# Editing a minibinder against the antitoxin HigA

The target is HigA, an HTH-type transcriptional regulator and antitoxin from the Bacteroidota/Chlorobiota group.

Target sequence, possibly a single domain: MEALRYTVIKSKAQYDSYCALLEEILFSDRSAEREDEVELLTLLIGHYDAQQRESISEDPVTLIKALMQGHGLSQNDLAAIVNRSKGYVSEILNRKKALPKDVIRILSAHFKISQEALNRPYGLTMG

Starting minibinder, 73 residues: SRVFNEAKKLLSELDSLELSKKDKKMLKWKKDFIQNIEEIYLKNGGKDALLYIQIAFTEYEEIKAFLDRVKAQ

Backbone model:
């Protein structure tokens, strides 16, 4: 029996290799076989990423702030995007309120990022 | 990683072009975004690579469209 071309990722070196291969395919001409390959690598890398989240996880508020800066968006702009008041958005950005699911969906669609990235647990200030 | 380097190559090419005031502002936003996302990725120890590759590649495609539009003027 021939060895599998791709296996479950079991080491950092294998992870790095699969990430590099995914990037190589993304910048190549994409055939139907290449699209299946992208999908499989995405599943394998995503699985490994999920196992690592307990050690390091950037919280959603930090990511939202970076997205705002990179798109030149004010808190007023963000409030308009998510159909909320500026005060409500300010409380989210200061970690005084959690992100509700409708806001996660709107931001995910607007910035073209996974809802999972915005649905990660993070600490709220109690004050 | 390759996706950040490819995006930076396109941004450098845009820097060499004569841009309108509006396009110079857009270029600054896209440079800041790529820099911020890469910094977050590196601060994370290179973990969660799939998320950051996907974010950066989407932005790369937008930068490429921006460059193509400017060159077509």
């Amino acid at each position: 029996m021939e060895a599998l071309r791709y296996t479950v990722i079991k080491s950092k070196a294998q992870y790095d290799s699969y990430c590099a291969l995914l990037e190589e395919i993304l910048f190549s001409d994409r055939s139907a076989e290449r699209e299946d390959e992208v999908e499989l690598l995405t599943l394998l890398i995503g699985h490994y990423d999920a196992q690592q989240r307990e050690s390091i996880s950037e919280d959603p508020v930090t990511l939202i702030k970076a997205l705002m800066q990179g798109h030149g968006l004010s808190q007023n702009d963000l409030a308009a995007i998510v159909n909320r008041s500026k005060g409500y958005v300010s409380e989210i950005l200061n970690r005084k309120k959690a992100l509700p699911k409708d806001v996660i969906r709107i931001l995910s669609a607007h910035f073209k990022i996974s809802q999972e990235a915005l649905n990660r647990p993070y600490g709220l200030t109690m004050g | 990683s390759r996706v950040f380097n490819e995006a930076k190559k396109l941004l450098s090419e845009l820097d060499s072009l004569e841009l309108s005031k509006k396009d110079k502002k857009m270029l600054k936003w896209k440079k800041d975004f790529i820099q911020n996302i890469e910094e977050i990725y590196l601060k994370n120890g290179g973990k969660d690579a799939l998320l950051y590759i996907q974010i950066a590649f989407t932005e790369y495609e937008e930068i490429k469209a921006f460059l193509d539009r400017v060159k077509a003027q």

The site spans several target helices and loops, mixing nonpolar residues (Leu26, Phe27, Leu67) with acidic (Glu23, Asp49, Glu58) and basic ones (Arg53, Lys112, Arg120).

Each variant edits the template, meaning the best binder so far, and is compared with it. All structures and outcomes here are computed predictions, untested by experiment.

## 1. E6K and N36K

E6K with N36K: good idea or bad idea for binding?

Prediction: Neither, really; modelled binding holds steady and the template stays. Binder position 6 rests against target Phe27 with either charge. Position 36, in helix 2, trades a hydrogen bond to target Gln69 for contact with Ala66.

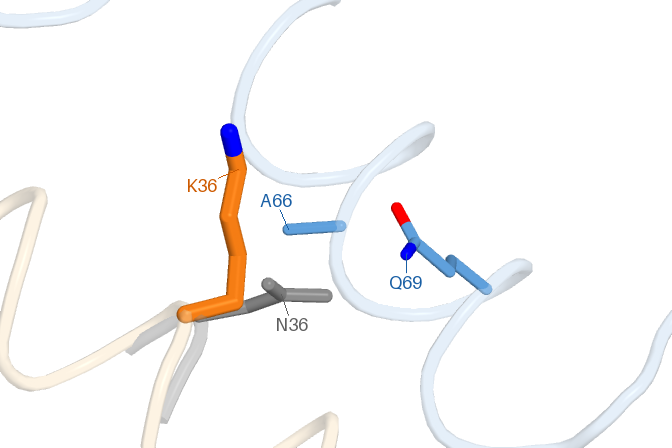
N36K near target Ala66 and Gln69, with the old side chain gray, the new one orange and target residues blue. Dashes in these pictures mark polar contacts in a single prediction; only those that persist from model to model count as bonds in the text.

## 2. I37R and A49R

Does the I37R, A49R variant bind more tightly or more loosely than the template?

Prediction: More tightly, as computed, and both edits carry forward. In helix 2, binder Ile37 only grazes the target, whereas arginine forms a salt bridge with target Glu58. In helix 3, binder Arg49 reaches target Asp16 and Glu23, making salt bridges that alanine cannot. Long, positive side chains plausibly suit these acidic patches, though neither edit can be credited alone.

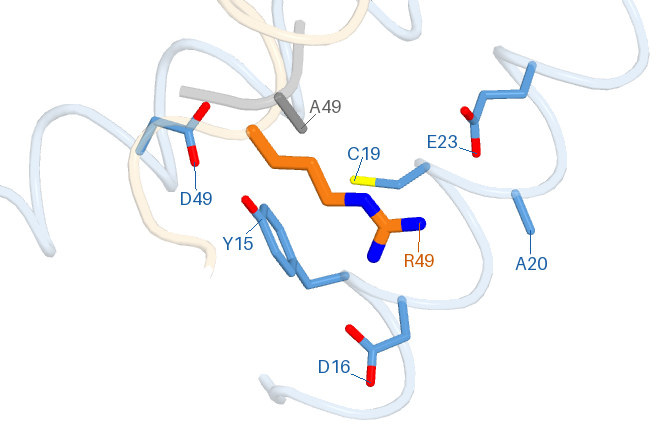
A49R among target Tyr15, Asp16, Cys19 and Glu23.

## 3. R2I and R37W

Is binding better after R2I and R37W, or not?

Prediction: It is not; expected binding is far worse. Binder Ile2 keeps arginine's contacts with target Glu23 and Phe27. Binder Trp37 lies against target Glu58, Leu63 and Ala66 but forfeits the salt bridge, a likely cost that this pair does not isolate.

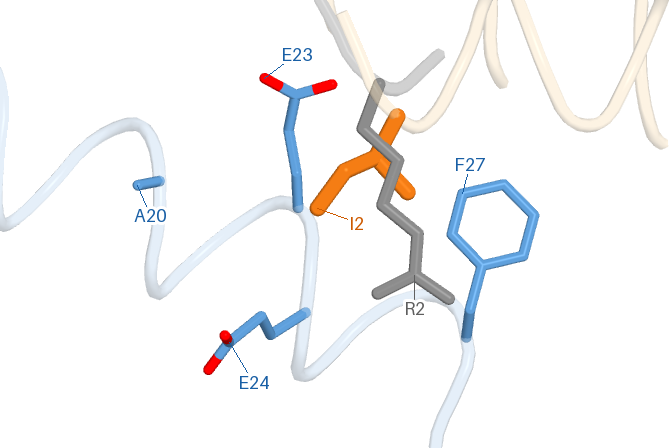
R2I beside target Glu23 and Phe27.

## 4. W29G and T58D

What do W29G and T58D do to complex formation?

Prediction: It is predicted to be favored, and both edits join the template. Binder Asp58 hydrogen-bonds to target His71 and leans on Phe111, whose backbone the threonine bonds to in the old template. Glycine at binder position 29 gives up most of tryptophan's contact, while nearby Met26 settles against target Gly72. The new polar pairing, the reduced bulk or both may help.

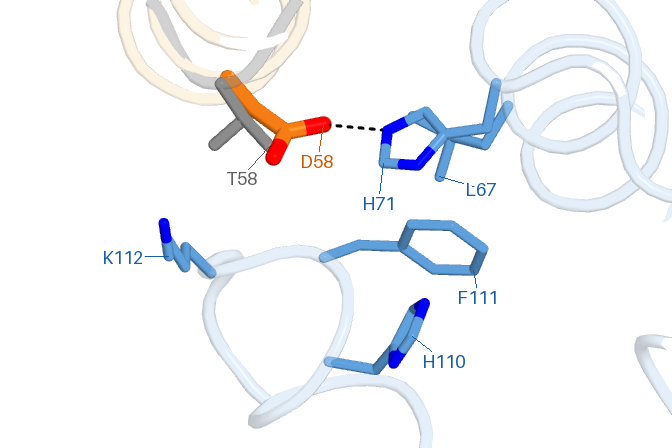
T58D near target His71, Phe111 and Lys112.

## 5. E59Q

Is E59Q a good idea or a bad one?

Prediction: A bad one; computed binding drops. Binder residue 59 stays against target Gly70 and even gains a hydrogen bond to its backbone. However, binder helix 2 loses packing against target Glu58 and Gly72, which may outweigh the local gain.

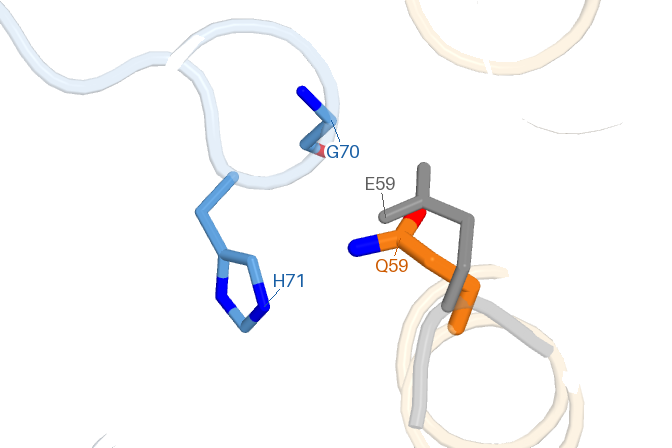
E59Q beside target Gly70 and His71.

## 6. E6I and R37M

Do E6I and R37M tighten or loosen the binder's hold?

Prediction: The modelled hold is far looser. Binder Ile6 still touches target Phe27, though helix 1 loses backbone hydrogen bonds with target Glu23. Binder Met37 meets target Ala66 and Leu67 but has no charge to pair with Glu58, again suggesting that nonpolar contact cannot replace that salt bridge.

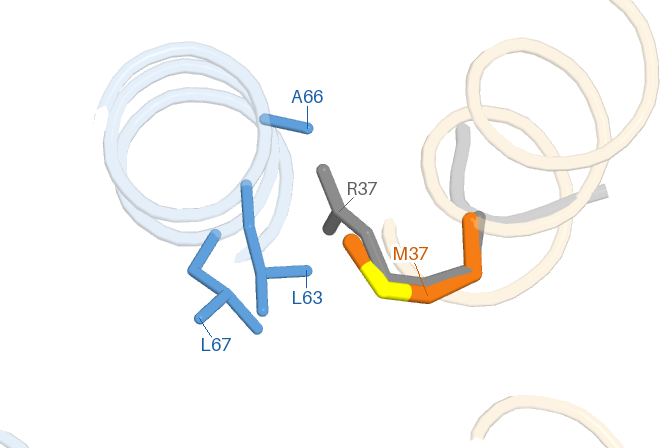
R37M near target Leu63, Ala66 and Leu67, with the old binder overlaid on the new pose.

## 7. K30M and E62D

Does binding improve with K30M and E62D?

Prediction: No, it is expected to worsen. Binder Lys30 donates a hydrogen bond to the backbone of target Gly70, which methionine's side chain cannot do. Binder Glu62 touches target His71, perhaps beyond aspartate's shorter reach. Neither replacement keeps a lasting contact.

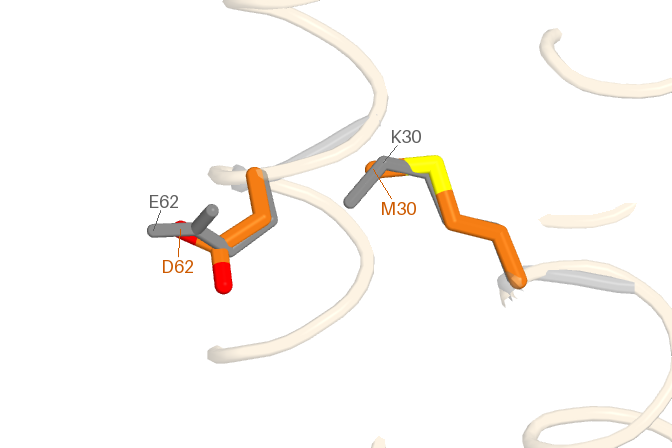
K30M and E62D, with the old binder overlaid on the new pose and no target residue near enough to draw.

## 8. Q54L

How does Q54L affect complex formation?

Prediction: It is predicted to be disfavored. Leucine preserves binder Gln54's contact with target Ile113 but loses its hydrogen bond to the Ser114 backbone. Binder Arg49 also loses its salt bridge to target Glu23, so the cost may be partly indirect.

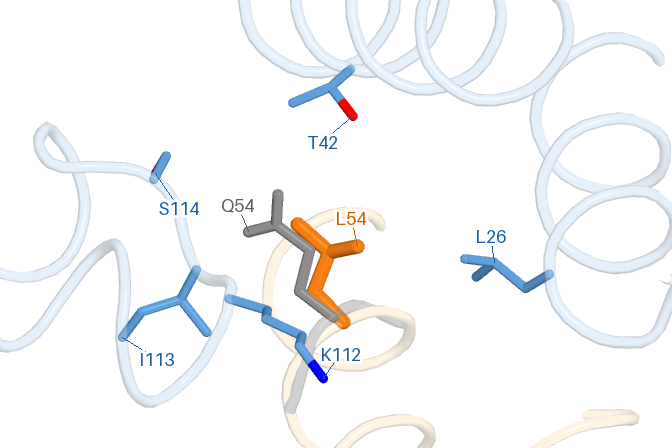
Q54L near target Lys112, Ile113 and Ser114.

## 9. R49K and F57Y

R49K plus F57Y: good or bad for binding?

Prediction: Bad; modelled affinity falls. Binder Lys49 keeps the salt bridge to target Asp16, misses Glu23 and sits near the target's positive Lys12. Binder Tyr57 retains phenylalanine's packing and adds a hydrogen bond to the backbone of target Leu26. Arginine's broader charged tip may span the acids better, but the edits are not separated.

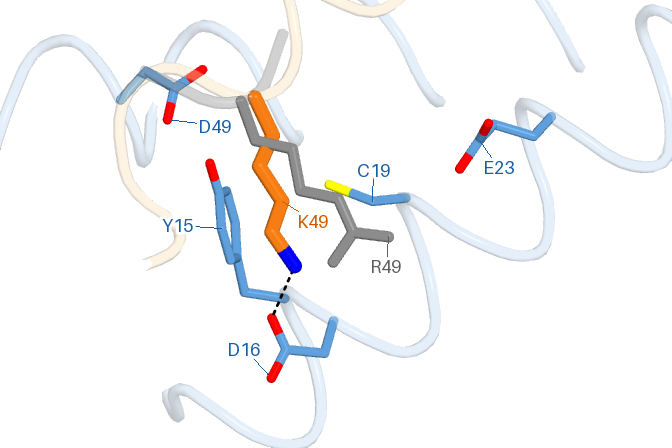
R49K among target Tyr15, Asp16 and Glu23.

## 10. I53M and F57Y

Would the I53M, F57Y variant bind more tightly or more loosely?

Prediction: More loosely, as modelled. Binder Met53 adds target Cys19 to isoleucine's contacts with Leu22 and Glu23, and binder Tyr57 again bonds to target Leu26. Binder Arg49 loses its bridge to target Glu23, so the longer side chains may be disturbing a neighbor.

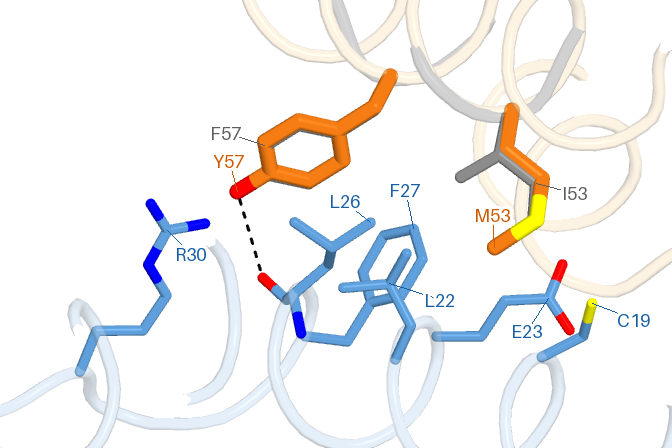
I53M and F57Y along target Cys19, Leu22, Glu23, Leu26 and Phe27.

## 11. M26N and Y60I

Is binding any better after M26N and Y60I?

Prediction: No, computed binding is worse. Binder Asn26 only brushes target Gly72, where methionine fits closely, while Ile60 takes over tyrosine's contact with target Phe27. Both replacements are smaller and may cover the surface less well.

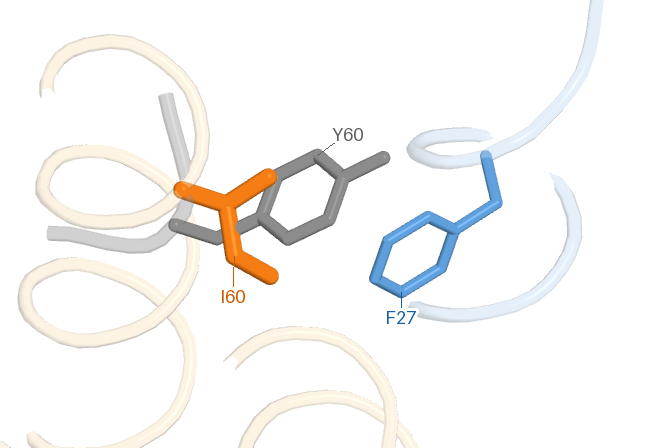
Y60I beside target Phe27.

## 12. L51N and Q54T

What happens to complex formation with L51N and Q54T?

Prediction: It is predicted to be strongly disfavored. Binder position 51, in light contact as leucine, gains a hydrogen bond to target Ser114. Binder Thr54, however, loses glutamine's hold on target Ile113 and Ser114, and binder Arg37 loses packing too. These losses probably exceed the gain.

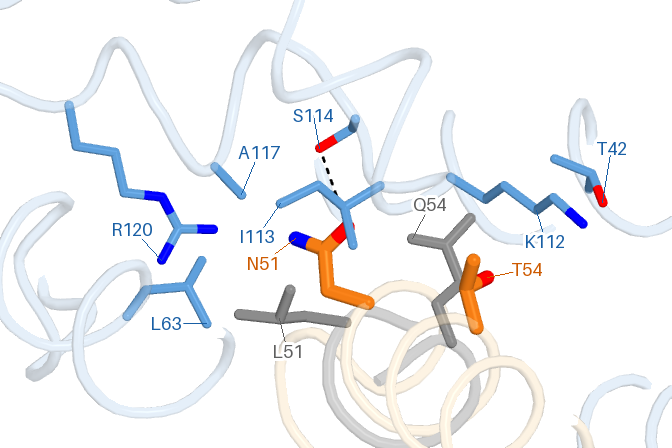
L51N and Q54T near target Lys112, Ile113, Ser114 and Ala117.

## 13. E59R and E61A

Are E59R and E61A a good idea or a bad idea?

Prediction: A bad idea; expected binding drops sharply. Binder Arg59 leaves glutamate's place against target Gly70, and Ala61 removes a salt bridge to target Lys112. Together they suggest that this stretch of binder helix 3 benefits from being acidic.

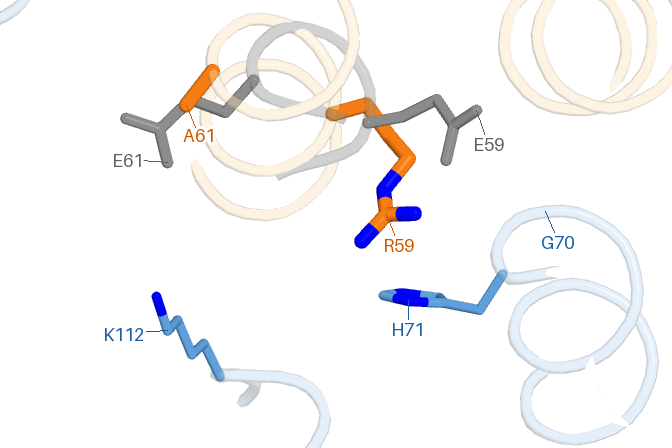
E59R and E61A with target Gly70, His71 and Lys112.

## 14. K47Q

Does K47Q bind more tightly or more loosely than the template?

Prediction: More tightly, as computed, so the edit carries forward. In the binder loop before helix 3, Lys47 only skims target Gln52 and Glu54. Glutamine hydrogen-bonds to the backbone of target Glu54, the likely source of the gain, since other contacts are unchanged.

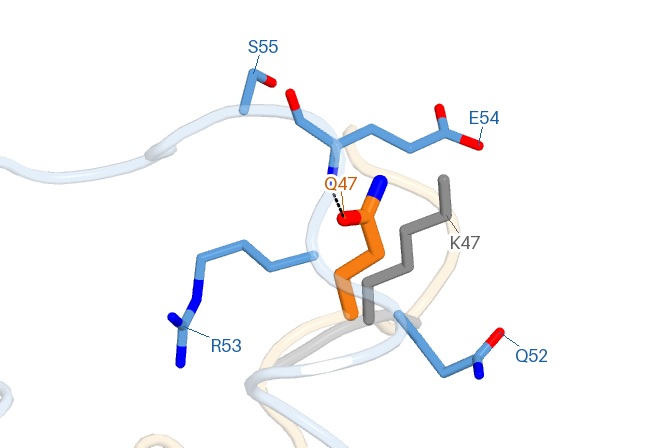
K47Q beside target Gln52, Arg53, Glu54 and Ser55.

## 15. S1A and E6D

Do S1A and E6D improve binding, or not?

Prediction: They do not; modelled binding is worse. Binder position 1 still hardly meets target Glu23, and position 6 stays on target Phe27. Binder Arg2 loses packing against target Glu23, but the contacts offer little further explanation.

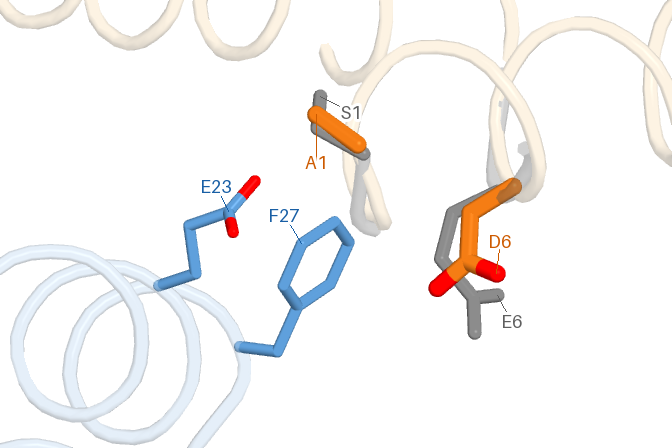
S1A and E6D near target Glu23 and Phe27.

## 16. Q47H and I55Y

How does complex formation respond to Q47H and I55Y?

Prediction: It is expected to be heavily disfavored. Binder His47 loses glutamine's hydrogen bond to target Glu54. Binder Ile55 nestles against target Leu63 and Leu67, whereas tyrosine keeps only Leu63, perhaps because its bulky ring fits this nonpolar patch poorly.

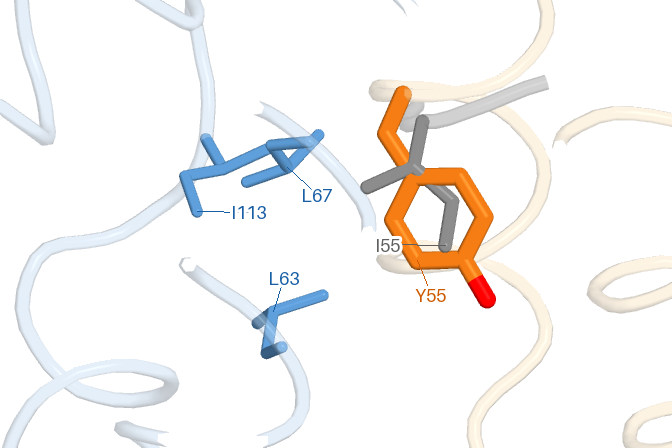
I55Y near target Leu63, Leu67 and Ile113.

## 17. E6I

E6I alone: good idea or bad?

Prediction: Neither; computed binding is about level and the template stays. Binder Ile6 maintains contact with target Phe27. Binder Arg2 loses contacts while Leu51 and Asp58 gain some. This points to R37M as the main liability in variant 6, although that template differs slightly.

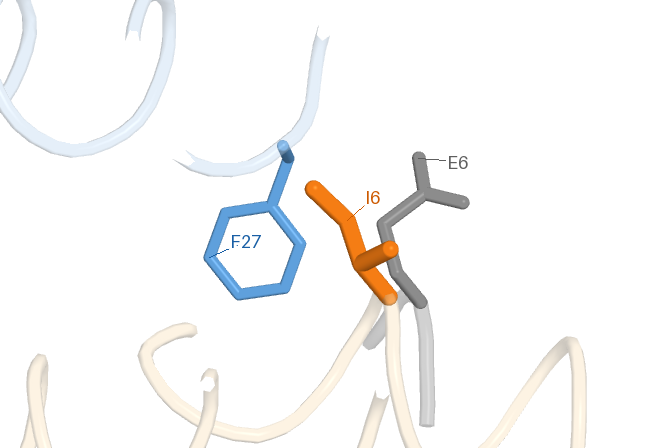
E6I beside target Phe27.

## 18. F57V

Is the hold on the target tighter or looser with F57V?

Prediction: Far looser, as modelled. Binder Phe57 covers target Leu26 and Phe27, but valine reaches only Leu26. The large aromatic ring appears to anchor this nonpolar patch.

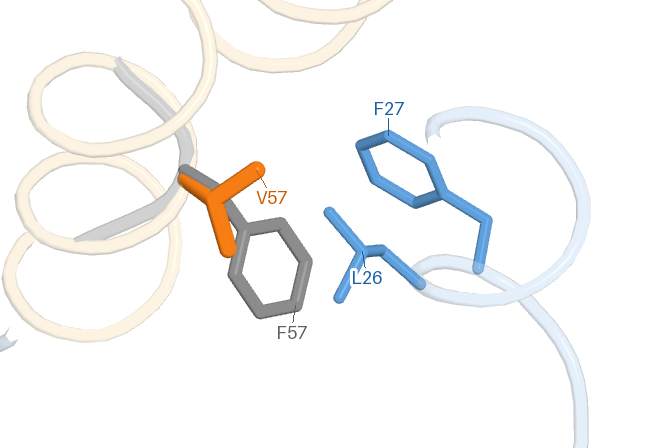
F57V against target Leu26 and Phe27.

## 19. R2Y and D48K

Is binding better with R2Y and D48K?

Prediction: No, it is predicted to be worse. Binder Tyr2 keeps arginine's packing but loses the backbone hydrogen bond with target Glu23. Binder Asp48 forms salt bridges with target Arg53 and Arg120; lysine abandons them and, despite bonding to the backbone of target Asp49, probably meets repulsion from Arg120.

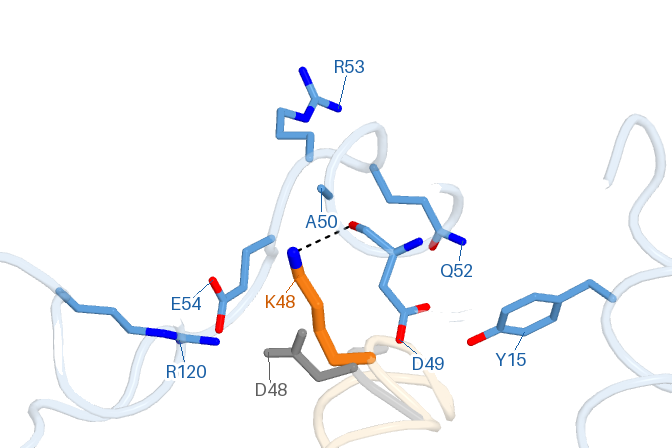
D48K among target Asp49, Arg53, Glu54 and Arg120.

## What does HigA want from a binder?

The best design is variant 14, carrying W29G, I37R, K47Q, A49R and T58D. It is predicted to bind far better than the start, with a confidently modelled interface.

Final sequence: SRVFNEAKKLLSELDSLELSKKDKKMLKGKKDFIQNREEIYLKNGGQDRLLYIQIAFDEYEEIKAFLDRVKAQ

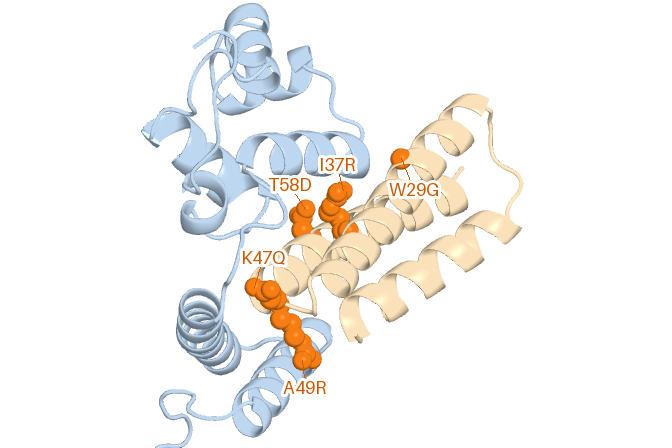
The final complex, with the target pale blue, the binder pale orange and side chains that differ from the start as orange spheres.

The predictions favor charges matched to each patch: binder Arg37 for target Glu58, binder Arg49 for target Asp16 and Glu23, binder Asp48 for target Arg53 and Arg120, and binder Glu61 for target Lys112. They also favor nonpolar coverage from helix 3, with binder Phe57 over target Leu26 and Phe27, and binder Ile55 against target Leu63 and Leu67.

Around these, the preferred binder has hydrogen-bonding side chains at Lys30, Gln47 and Asp58, and keeps Gln54 and Glu59. Single edits support the choices at positions 47, 54, 57 and 59; the others rest on paired edits and contacts. Binder position 6 tolerates isoleucine.

The predictions argue against neutralizing or reversing paired charges, shrinking binder Phe57, or accepting a new hydrogen bond at the expense of established contacts nearby.